# Designing a minibinder against a HicB family antitoxin

How can a small helical protein cover a surface where greasy side chains lie among charged groups and exposed backbone? That was the problem posed by a site on the HicB family antitoxin of a Pyramidobacter toxin-antitoxin system.

Target sequence: MVKDIEYYMSLPYKIETEKLRPADGGGFRMFMPELGSFVVQGDGETLDDAWAMLKEVQKEIIGLWLARGQEVPEPDSIKRYSGKIALRISPDLHKKLVSQAKQNNTSLNHYISQALEAYTSVEWLVKCFNEQAPYSCSMQKYTTPNKKSPVMRQEISVEEKGPIQWQNVA

Starting binder, 77 residues: MIKDILQRLLKLYLKMAERYISKEDVEKVKKAMEKLKKNPEKGAEELKKDLEESLKDPRIAKRFFIAIAFTVIIVNN

Predicted complex (target, then binder):
């Protein structure tokens, strides 16, 4: 159970790509925001060059953290959540939630869980509507066909498939 | 171990910087980085100056200043 350099290098960190203006030297910049946008980065004239530099910098930065005994951030996509949270609310809100849970014949935790699910579901729809069919709404269609999407073999997003295709598939 | 990693990281950042600055200016940056290891405040001031002189766009100078300074000063401490 050793988290070494090979472990972290295999993790699915987000990679952001920026096409540089000719005034900025042209080419491409890639970076990993979860490890630090100004820390773990690479650039080059081609995407392949930027990717190679990115991976070299990633390896050295993670290696530095490990050598110093520092905790290495893991990508958000692999984080596991227990479902337990520590929440501090006003006494007035606490009283209201207890009263409402009693009125609904449910526990306080269950009532709060239902309220949070309802709010997060509505907020998602409102955001989707206000953003005029944003990319995320289009991606729901992509995942709705019950695991028959073209990316079924991959748990990872389309952009990760793209970079891998460039380097690994000839 | 840490010393070797730091040297490799700085080489990677300098290689990236070579797309934007002359080889002569890269040597100035290398000298500033060595001073940064010995005297962080004075070395950081020199590095910032050298990058700003070599790179007309302050956003690009900021990128390399932060990357290099982070590696030498912040992470190493």
């Amino acid at each position: 159970m050793v988290k070494d350099i090979e472990y972290y290098m295999s993790l699915p960190y987000k990679i952001e790509t920026e096409k540089l203006r000719p005034a900025d030297g042209g080419g491409f910049r890639m970076f990993m925001p979860e490890l630090g946008s100004f820390v773990v980065q690479g650039d080059g004239e081609t995407l392949d060059d930027a990717w190679a530099m990115l991976k070299e910098v990633q390896k050295e930065i993670i290696g530095l953290w490990l050598a110093r005994g520092q905790e290495v951030p893991e990508p958000d996509s692999i984080k596991r959540y227990s479902g337990k949270i520590a929440l501090r609310i006003s006494p007035d809100l606490h009283k209201k939630l207890v009263s409402q849970a009693k009125q609904n014949n449910t526990s306080l935790n269950h009532y709060i869980s239902q309220a949070l699910e309802a709010y997060t579901s509505v907020e998602w729809l409102v955001k989707c509507f206000n953003e005029q069919a944003p990319y995320s709404c289009s991606m729901q269609k992509y995942t709705t066909p019950n695991k028959k999407s073209p990316v079924m073999r991959q748990e990872i997003s389309v952009e990760e498939k793209g970079p891998i295709q460039w380097q690994n598939v000839a | 171990m840490i010393k070797d990693i730091l040297q490799r990281l700085l080489k990677l950042y300098l290689k990236m910087a070579e797309r934007y600055i002359s080889k002569e200016d890269v040597e100035k940056v290398k000298k500033a980085m060595e001073k940064l290891k010995k005297n962080p405040e004075k070395g950081a001031e020199e590095l910032k100056k050298d990058l700003e002189e070599s790179l007309k766009d302050p956003r690009i100078a900021k990128r390399f200043f932060i990357a290099i300074a982070f590696t030498v000063i912040i992470v190493n401490n």

All structures and binding changes described here were computational predictions, not experimental observations.

Binder helix 1 initially lay along the target helix bearing M53, V57, I61 and L64, while binder helix 4 reached target F38, V39 and D43. Each mutant was made from, and compared with, the best design so far, called the incumbent.

## 1. A69M

A69M outperformed the starting design in silico and became the incumbent. The alanine, in binder helix 4, had no stable partner, whereas methionine reached target L125. The added nonpolar contact plausibly outweighed the loss of a backbone hydrogen bond between binder V75 and target R68.

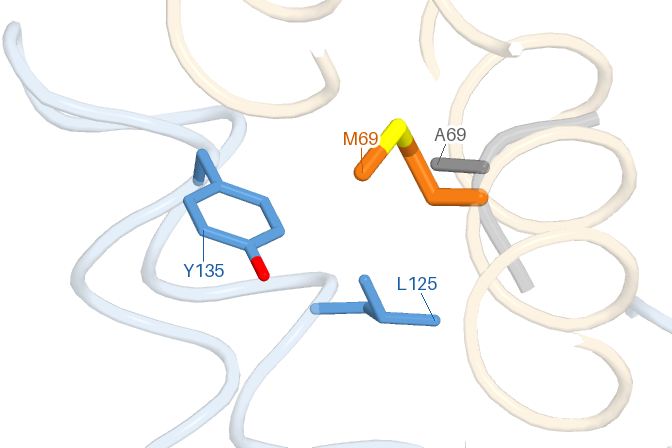
A69M is shown with target L125 and Y135, with the old side chain gray, the new one orange and target residues blue. The close-ups each come from a single predicted structure, whose polar contacts are dashed; some don't hold up in repeat predictions, and the text doesn't count them.

## 2. K48H+E52A

Predicted affinity decreased with K48H+E52A, and the pair was dropped. Both original residues, in binder helix 3, had rested against target F129. Histidine instead met target Y119 and hydrogen-bonded to target E123, alanine made no lasting contact, and the binder shifted. The new contacts apparently did not repay those lost.

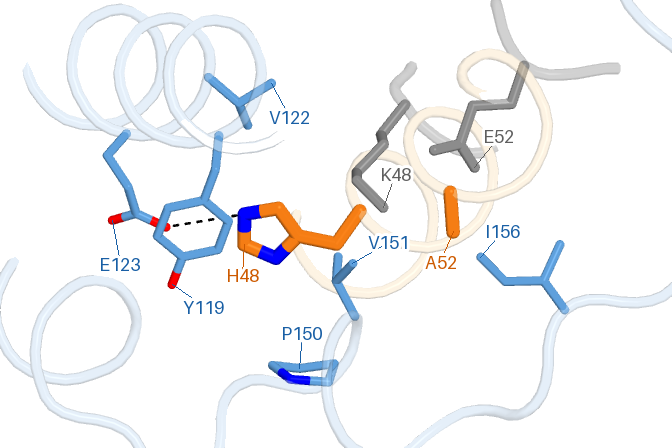
K48H+E52A is shown with target residues including Y119, V122 and E123.

## 3. R63K+N77H

R63K+N77H was predicted to bind more weakly and was set aside. In binder helix 4, arginine had touched target F38, hydrogen-bonded to target Q41 and formed a salt bridge with target D43. Lysine paired with target D24 instead, in a shifted pose, so conserving charge did not conserve partners. Terminal histidine also lost the backbone hydrogen bond to target R68, leaving either replacement a possible cause.

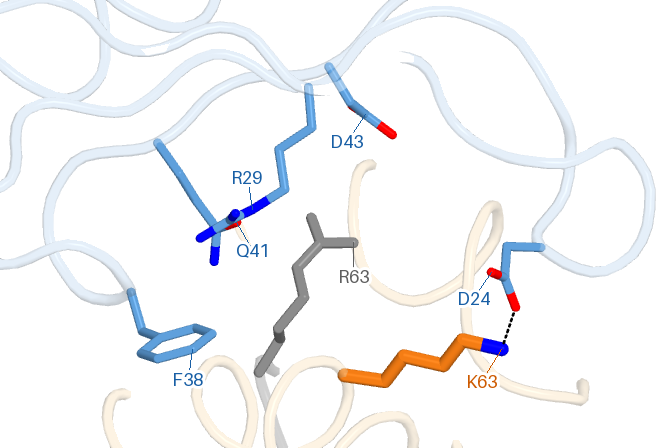
R63K is shown with target D24, R29, F38, Q41 and D43.

## 4. A44F+R63E

A44F+R63E underperformed in silico, leaving the incumbent in place. Position 44, in binder helix 3, had no steady partner before or after. Glutamate at 63 still touched target F38 but lost the bonds to target Q41 and D43, and the binder adopted a different pose. Reversing the charge that had complemented D43 was a likely cause.

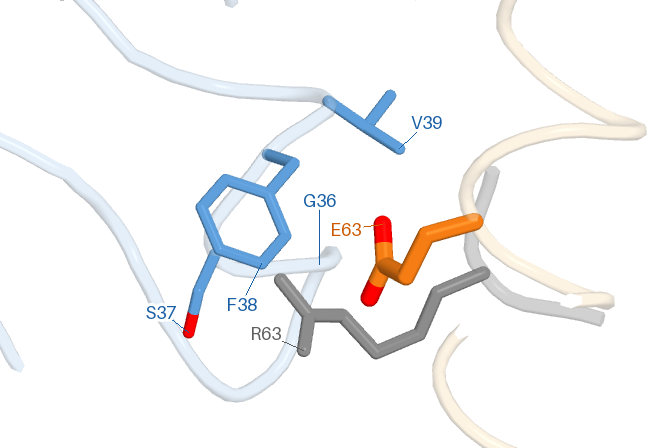
R63E is shown with target G36, S37, F38 and V39.

## 5. K37V+D57N

With K37V+D57N, predicted affinity increased, and both replacements were carried forward. Binder loop residue D57 had placed a negative charge near target D24. Neutral asparagine hydrogen-bonded to that aspartate and to the backbone of target A23, although binder Y13 lost its bond to the target V39 backbone. Relief of repulsion seemed the likeliest explanation, since position 37 in binder helix 2 engaged the target in neither form, but the replacements were not tested separately.

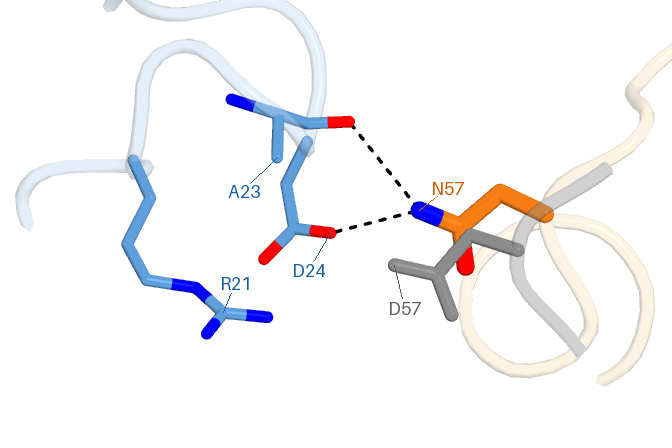
D57N is shown with target R21, A23 and D24.

## 6. Y20N+F70N

Y20N+F70N was predicted to bind far more weakly and was discarded. Tyrosine in binder helix 1 had lain against target G25 and D43, hydrogen-bonding to the latter; asparagine only grazed G25. Phenylalanine in binder helix 4 had spanned target V39, I61 and W65, of which asparagine retained only V39. Small amides probably could not fill the space the rings had occupied.

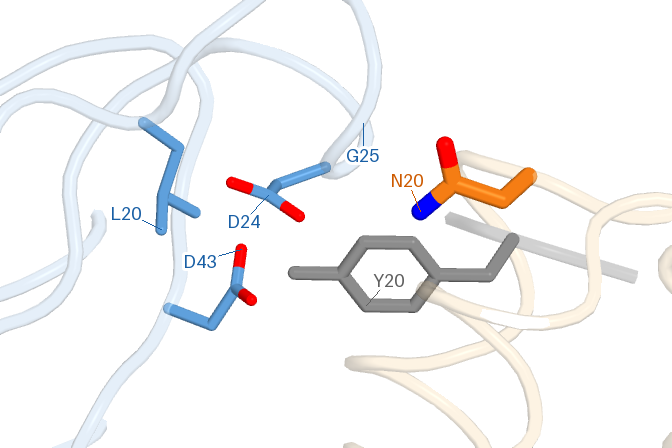
Y20N is shown with target L20, D24, G25 and D43.

## 7. I66W+V75Q

The incumbent outperformed I66W+V75Q in silico and was retained. In binder helix 4, tryptophan met target F38 as isoleucine had. Glutamine gained a backbone hydrogen bond to target R68 but gave up valine's contact with target L64. The pose shifted and binder F70 left target W65, suggesting a net cost in hydrophobic packing.

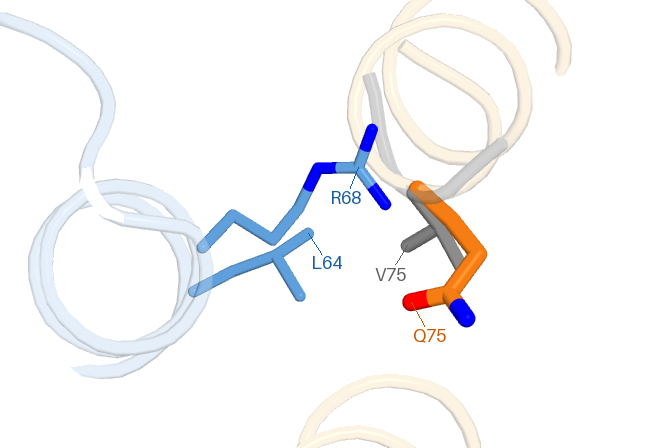
V75Q is shown with target L64 and R68.

## 8. I5E

I5E sharply decreased predicted affinity and was not kept. Isoleucine in binder helix 1 had nestled against target E60 and L64, whereas glutamate merely brushed them and their neighbours. This single replacement showed that position 5 mattered, probably because a carboxylate suited neither a leucine surface nor a nearby acid.

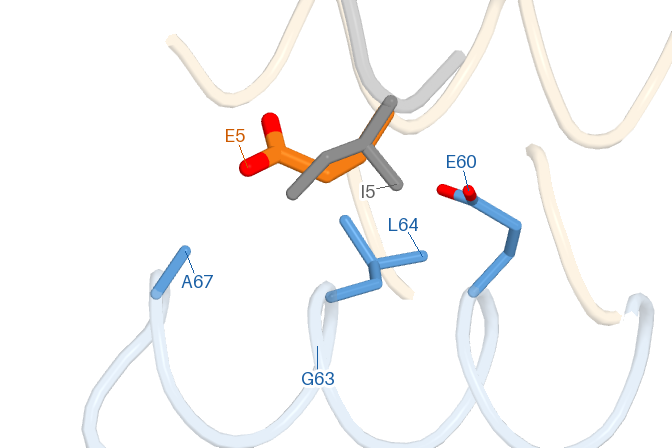
I5E is shown with target E60, G63, L64 and A67.

## 9. M16E+N77A

M16E+N77A underperformed by a wide margin in silico and was rejected. Methionine in binder helix 1 had covered target G42 and M53. Glutamate still reached M53 but brought its negative charge close to target D43, and the pose shifted. Repulsion was a reasonable explanation, although alanine at the binder's terminus also lost the backbone hydrogen bond to target R68.

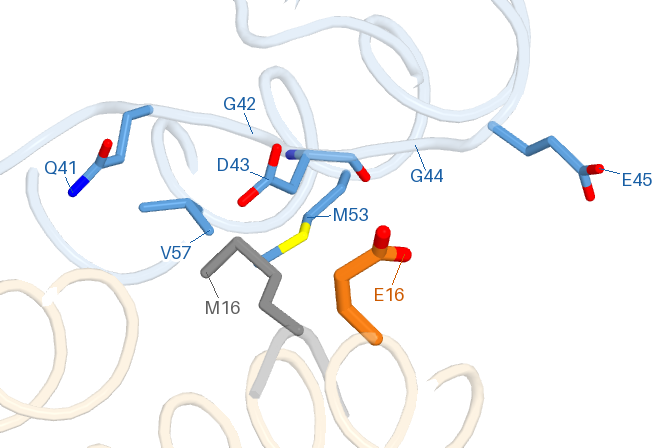
M16E is shown with target residues including G42, D43 and M53.

## 10. I5W+Y13V

Much weaker binding was predicted for I5W+Y13V, so the incumbent stood. In binder helix 1, tryptophan kept isoleucine's partners, target E60 and L64, and added target G63 and A67. Valine lost tyrosine's light touch on target V39 and I61. Elsewhere, binder I2, R63 and F70 parted from target A67, F38 and W65, respectively. The bulky ring may have disturbed the fit, or the tyrosine may have mattered more than its contacts suggested.

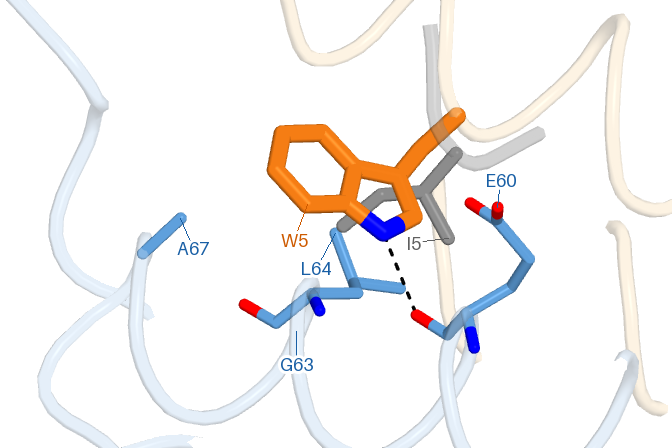
I5W is shown with target E60, G63, L64 and A67.

## 11. R63Y+A67M

Predicted affinity decreased greatly with R63Y+A67M, and neither helix 4 replacement was kept. Tyrosine hydrogen-bonded to target D43 but lacked arginine's salt bridge and its contacts with target F38 and Q41. Methionine lost even alanine's faint contact with those two residues, and the binder shifted. The result again suggested that arginine suited position 63.

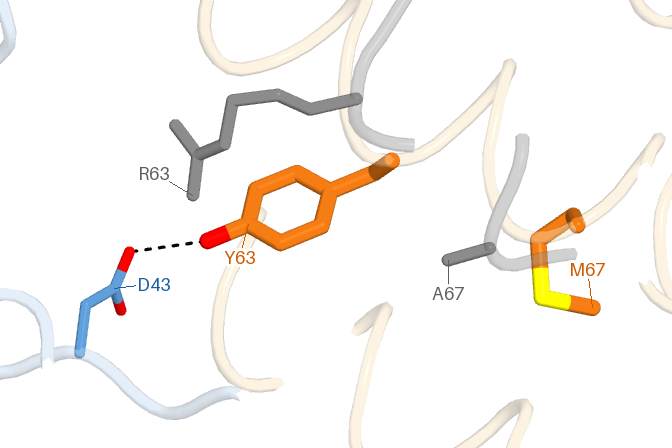
R63Y+A67M is shown with target D43.

## 12. I2E+L9H

I2E+L9H severely underperformed in silico and was abandoned. In binder helix 1, isoleucine had leaned on target A67 and R68, and leucine on target E60 and I61. The mutant could not be placed reliably on the target, so its contacts offered no explanation. Polar groups may have disrupted the helix's nonpolar face.

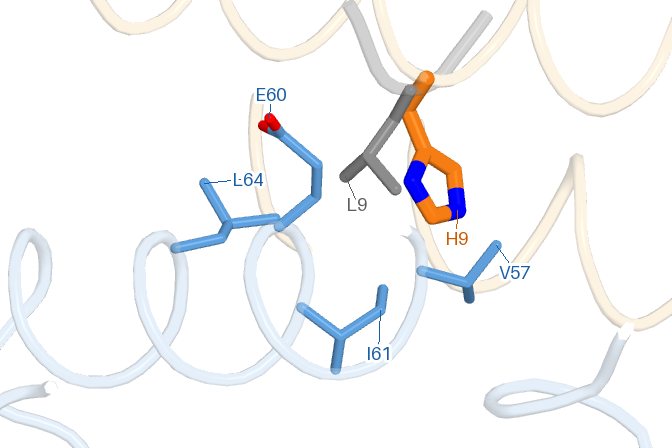
L9H is shown with target V57, E60, I61 and L64.

## 13. Y20R+A67L

Y20R+A67L was predicted to bind more weakly and went no further. Arginine formed a salt bridge with target D43 and a hydrogen bond to target Q41, but lost tyrosine's contact with target G25 and approached the positive target R29. Leucine lost alanine's glancing contact with target F38 and Q41. These costs may have outweighed the new ion pair.

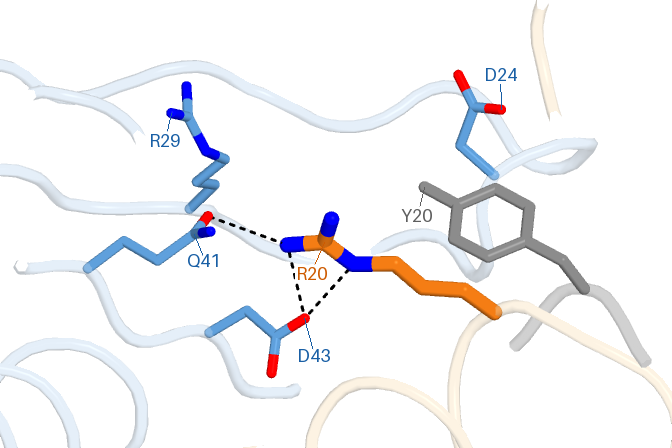
Y20R is shown with target D24, R29, Q41 and D43.

## 14. I2M+A67S

I2M+A67S was predicted to bind more tightly and became the incumbent. Methionine kept isoleucine's contact with target R68 but not with target A67. Serine hydrogen-bonded to target Q41 and the target F38 backbone, residues that alanine had only skimmed. Binder Y13 also gained hydrogen bonds to the backbone of target F38 and V39. A small hydroxyl plausibly fitted where methionine and leucine had found no partner, though no mutant isolated its effect.

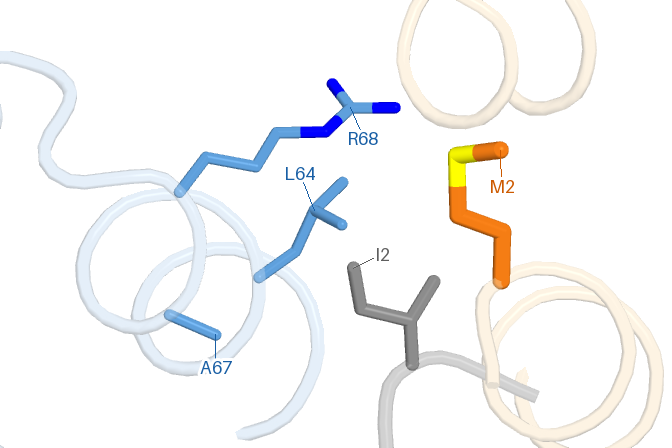
I2M is shown with target L64, A67 and R68.

## 15. R59Y

R59Y decreased predicted affinity and was not adopted. Arginine in binder helix 4 had formed a salt bridge with target D24, despite lying near target R21. Tyrosine hydrogen-bonded to target E18 instead, the pose shifted, and binder Y13 lost its bonds to the target backbone. The salt bridge appeared to be worth the neighbouring repulsion.

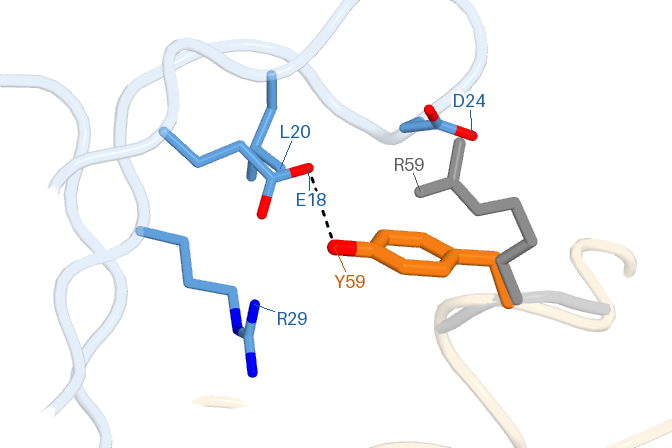
R59Y is shown with target E18, L20, D24 and R29.

## 16. I66T+I74L

I66T+I74L outperformed the incumbent in silico and replaced it. In binder helix 4, threonine relinquished isoleucine's contact with target F38. Leucine at 74 exchanged target V39 for target I61 and W65, while preserving the backbone hydrogen bond to target R68. Its different branching may have suited that hydrophobic patch, although the gain belonged to the pair.

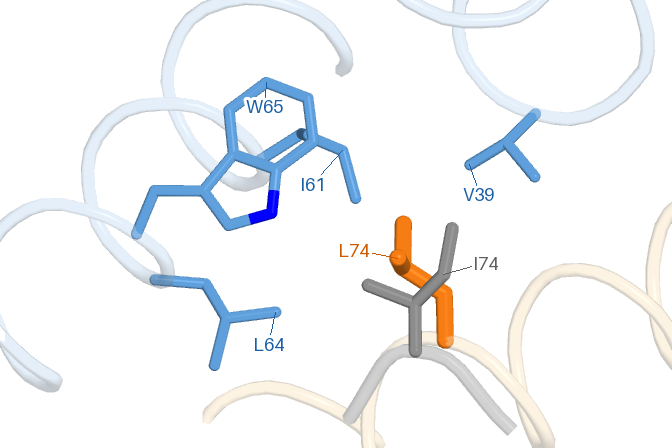
I74L is shown with target V39, I61, L64 and W65.

## 17. D25N+F70Y

Predicted affinity was essentially unchanged by D25N+F70Y, and the incumbent remained. Position 25, in binder helix 2, had no persistent target contact in either form. Tyrosine at 70 lay against target F38 as phenylalanine had, consistent with either ring serving there.

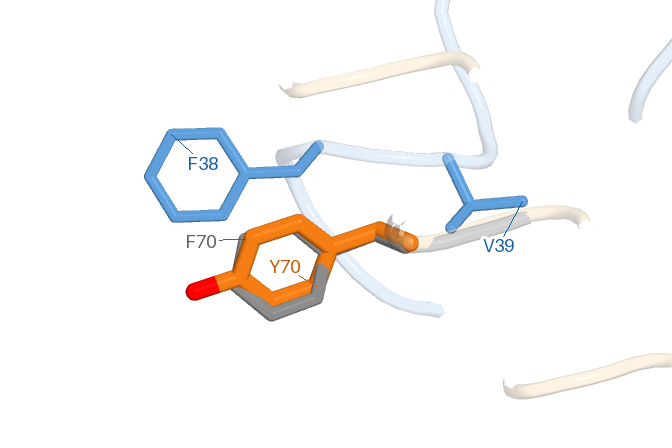
F70Y is shown with target F38 and V39.

## What the predictions favored

The best design was mutant 16, carrying I2M+K37V+D57N+I66T+A67S+A69M+I74L. It was predicted to bind far more tightly than the starting binder.

Final sequence: MMKDILQRLLKLYLKMAERYISKEDVEKVKKAMEKLVKNPEKGAEELKKDLEESLKNPRIAKRFFTSIMFTVILVNN

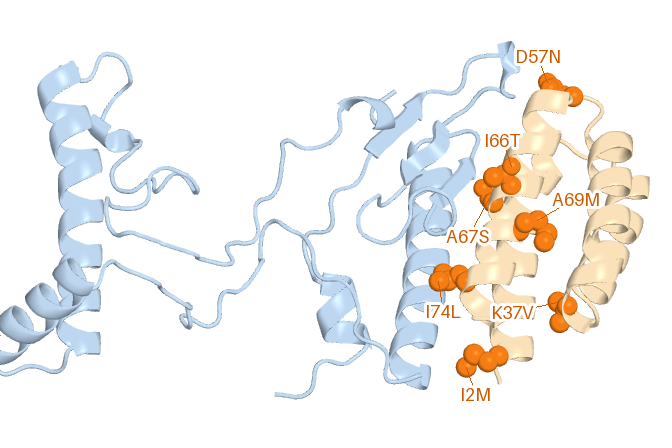
The final complex is shown with the target pale blue, the binder pale orange and side chains that differ from the start as orange spheres.

The predictions favored a nonpolar face on binder helix 1, with M2, I5, L9, L12 and M16 following the target helix from M53 to R68. Binder helix 4 complemented it with an aromatic ring at 70 against target F38, leucine at 74 against target I61 and W65, and valine at 75 against target L64. Methionine was preferred to alanine at binder position 69, although its contact did not persist in the final complex.

Across the polar region, the favored binder offered R19, Y20 and R63 to target D43, and R59 to target D24, with neutral asparagine nearby at 57. Binder Y13 and S67 supplied hydroxyl groups to target Q41 and the backbone around target F38.

Paired replacements left individual contributions uncertain, but the predictions argued against acids at binder positions 5, 16, 57 and 63, polar residues at 2 and 9, small side chains in place of the rings at 13, 20 and 70, added bulk at 5 and 67, and giving up arginine at 59 or 63.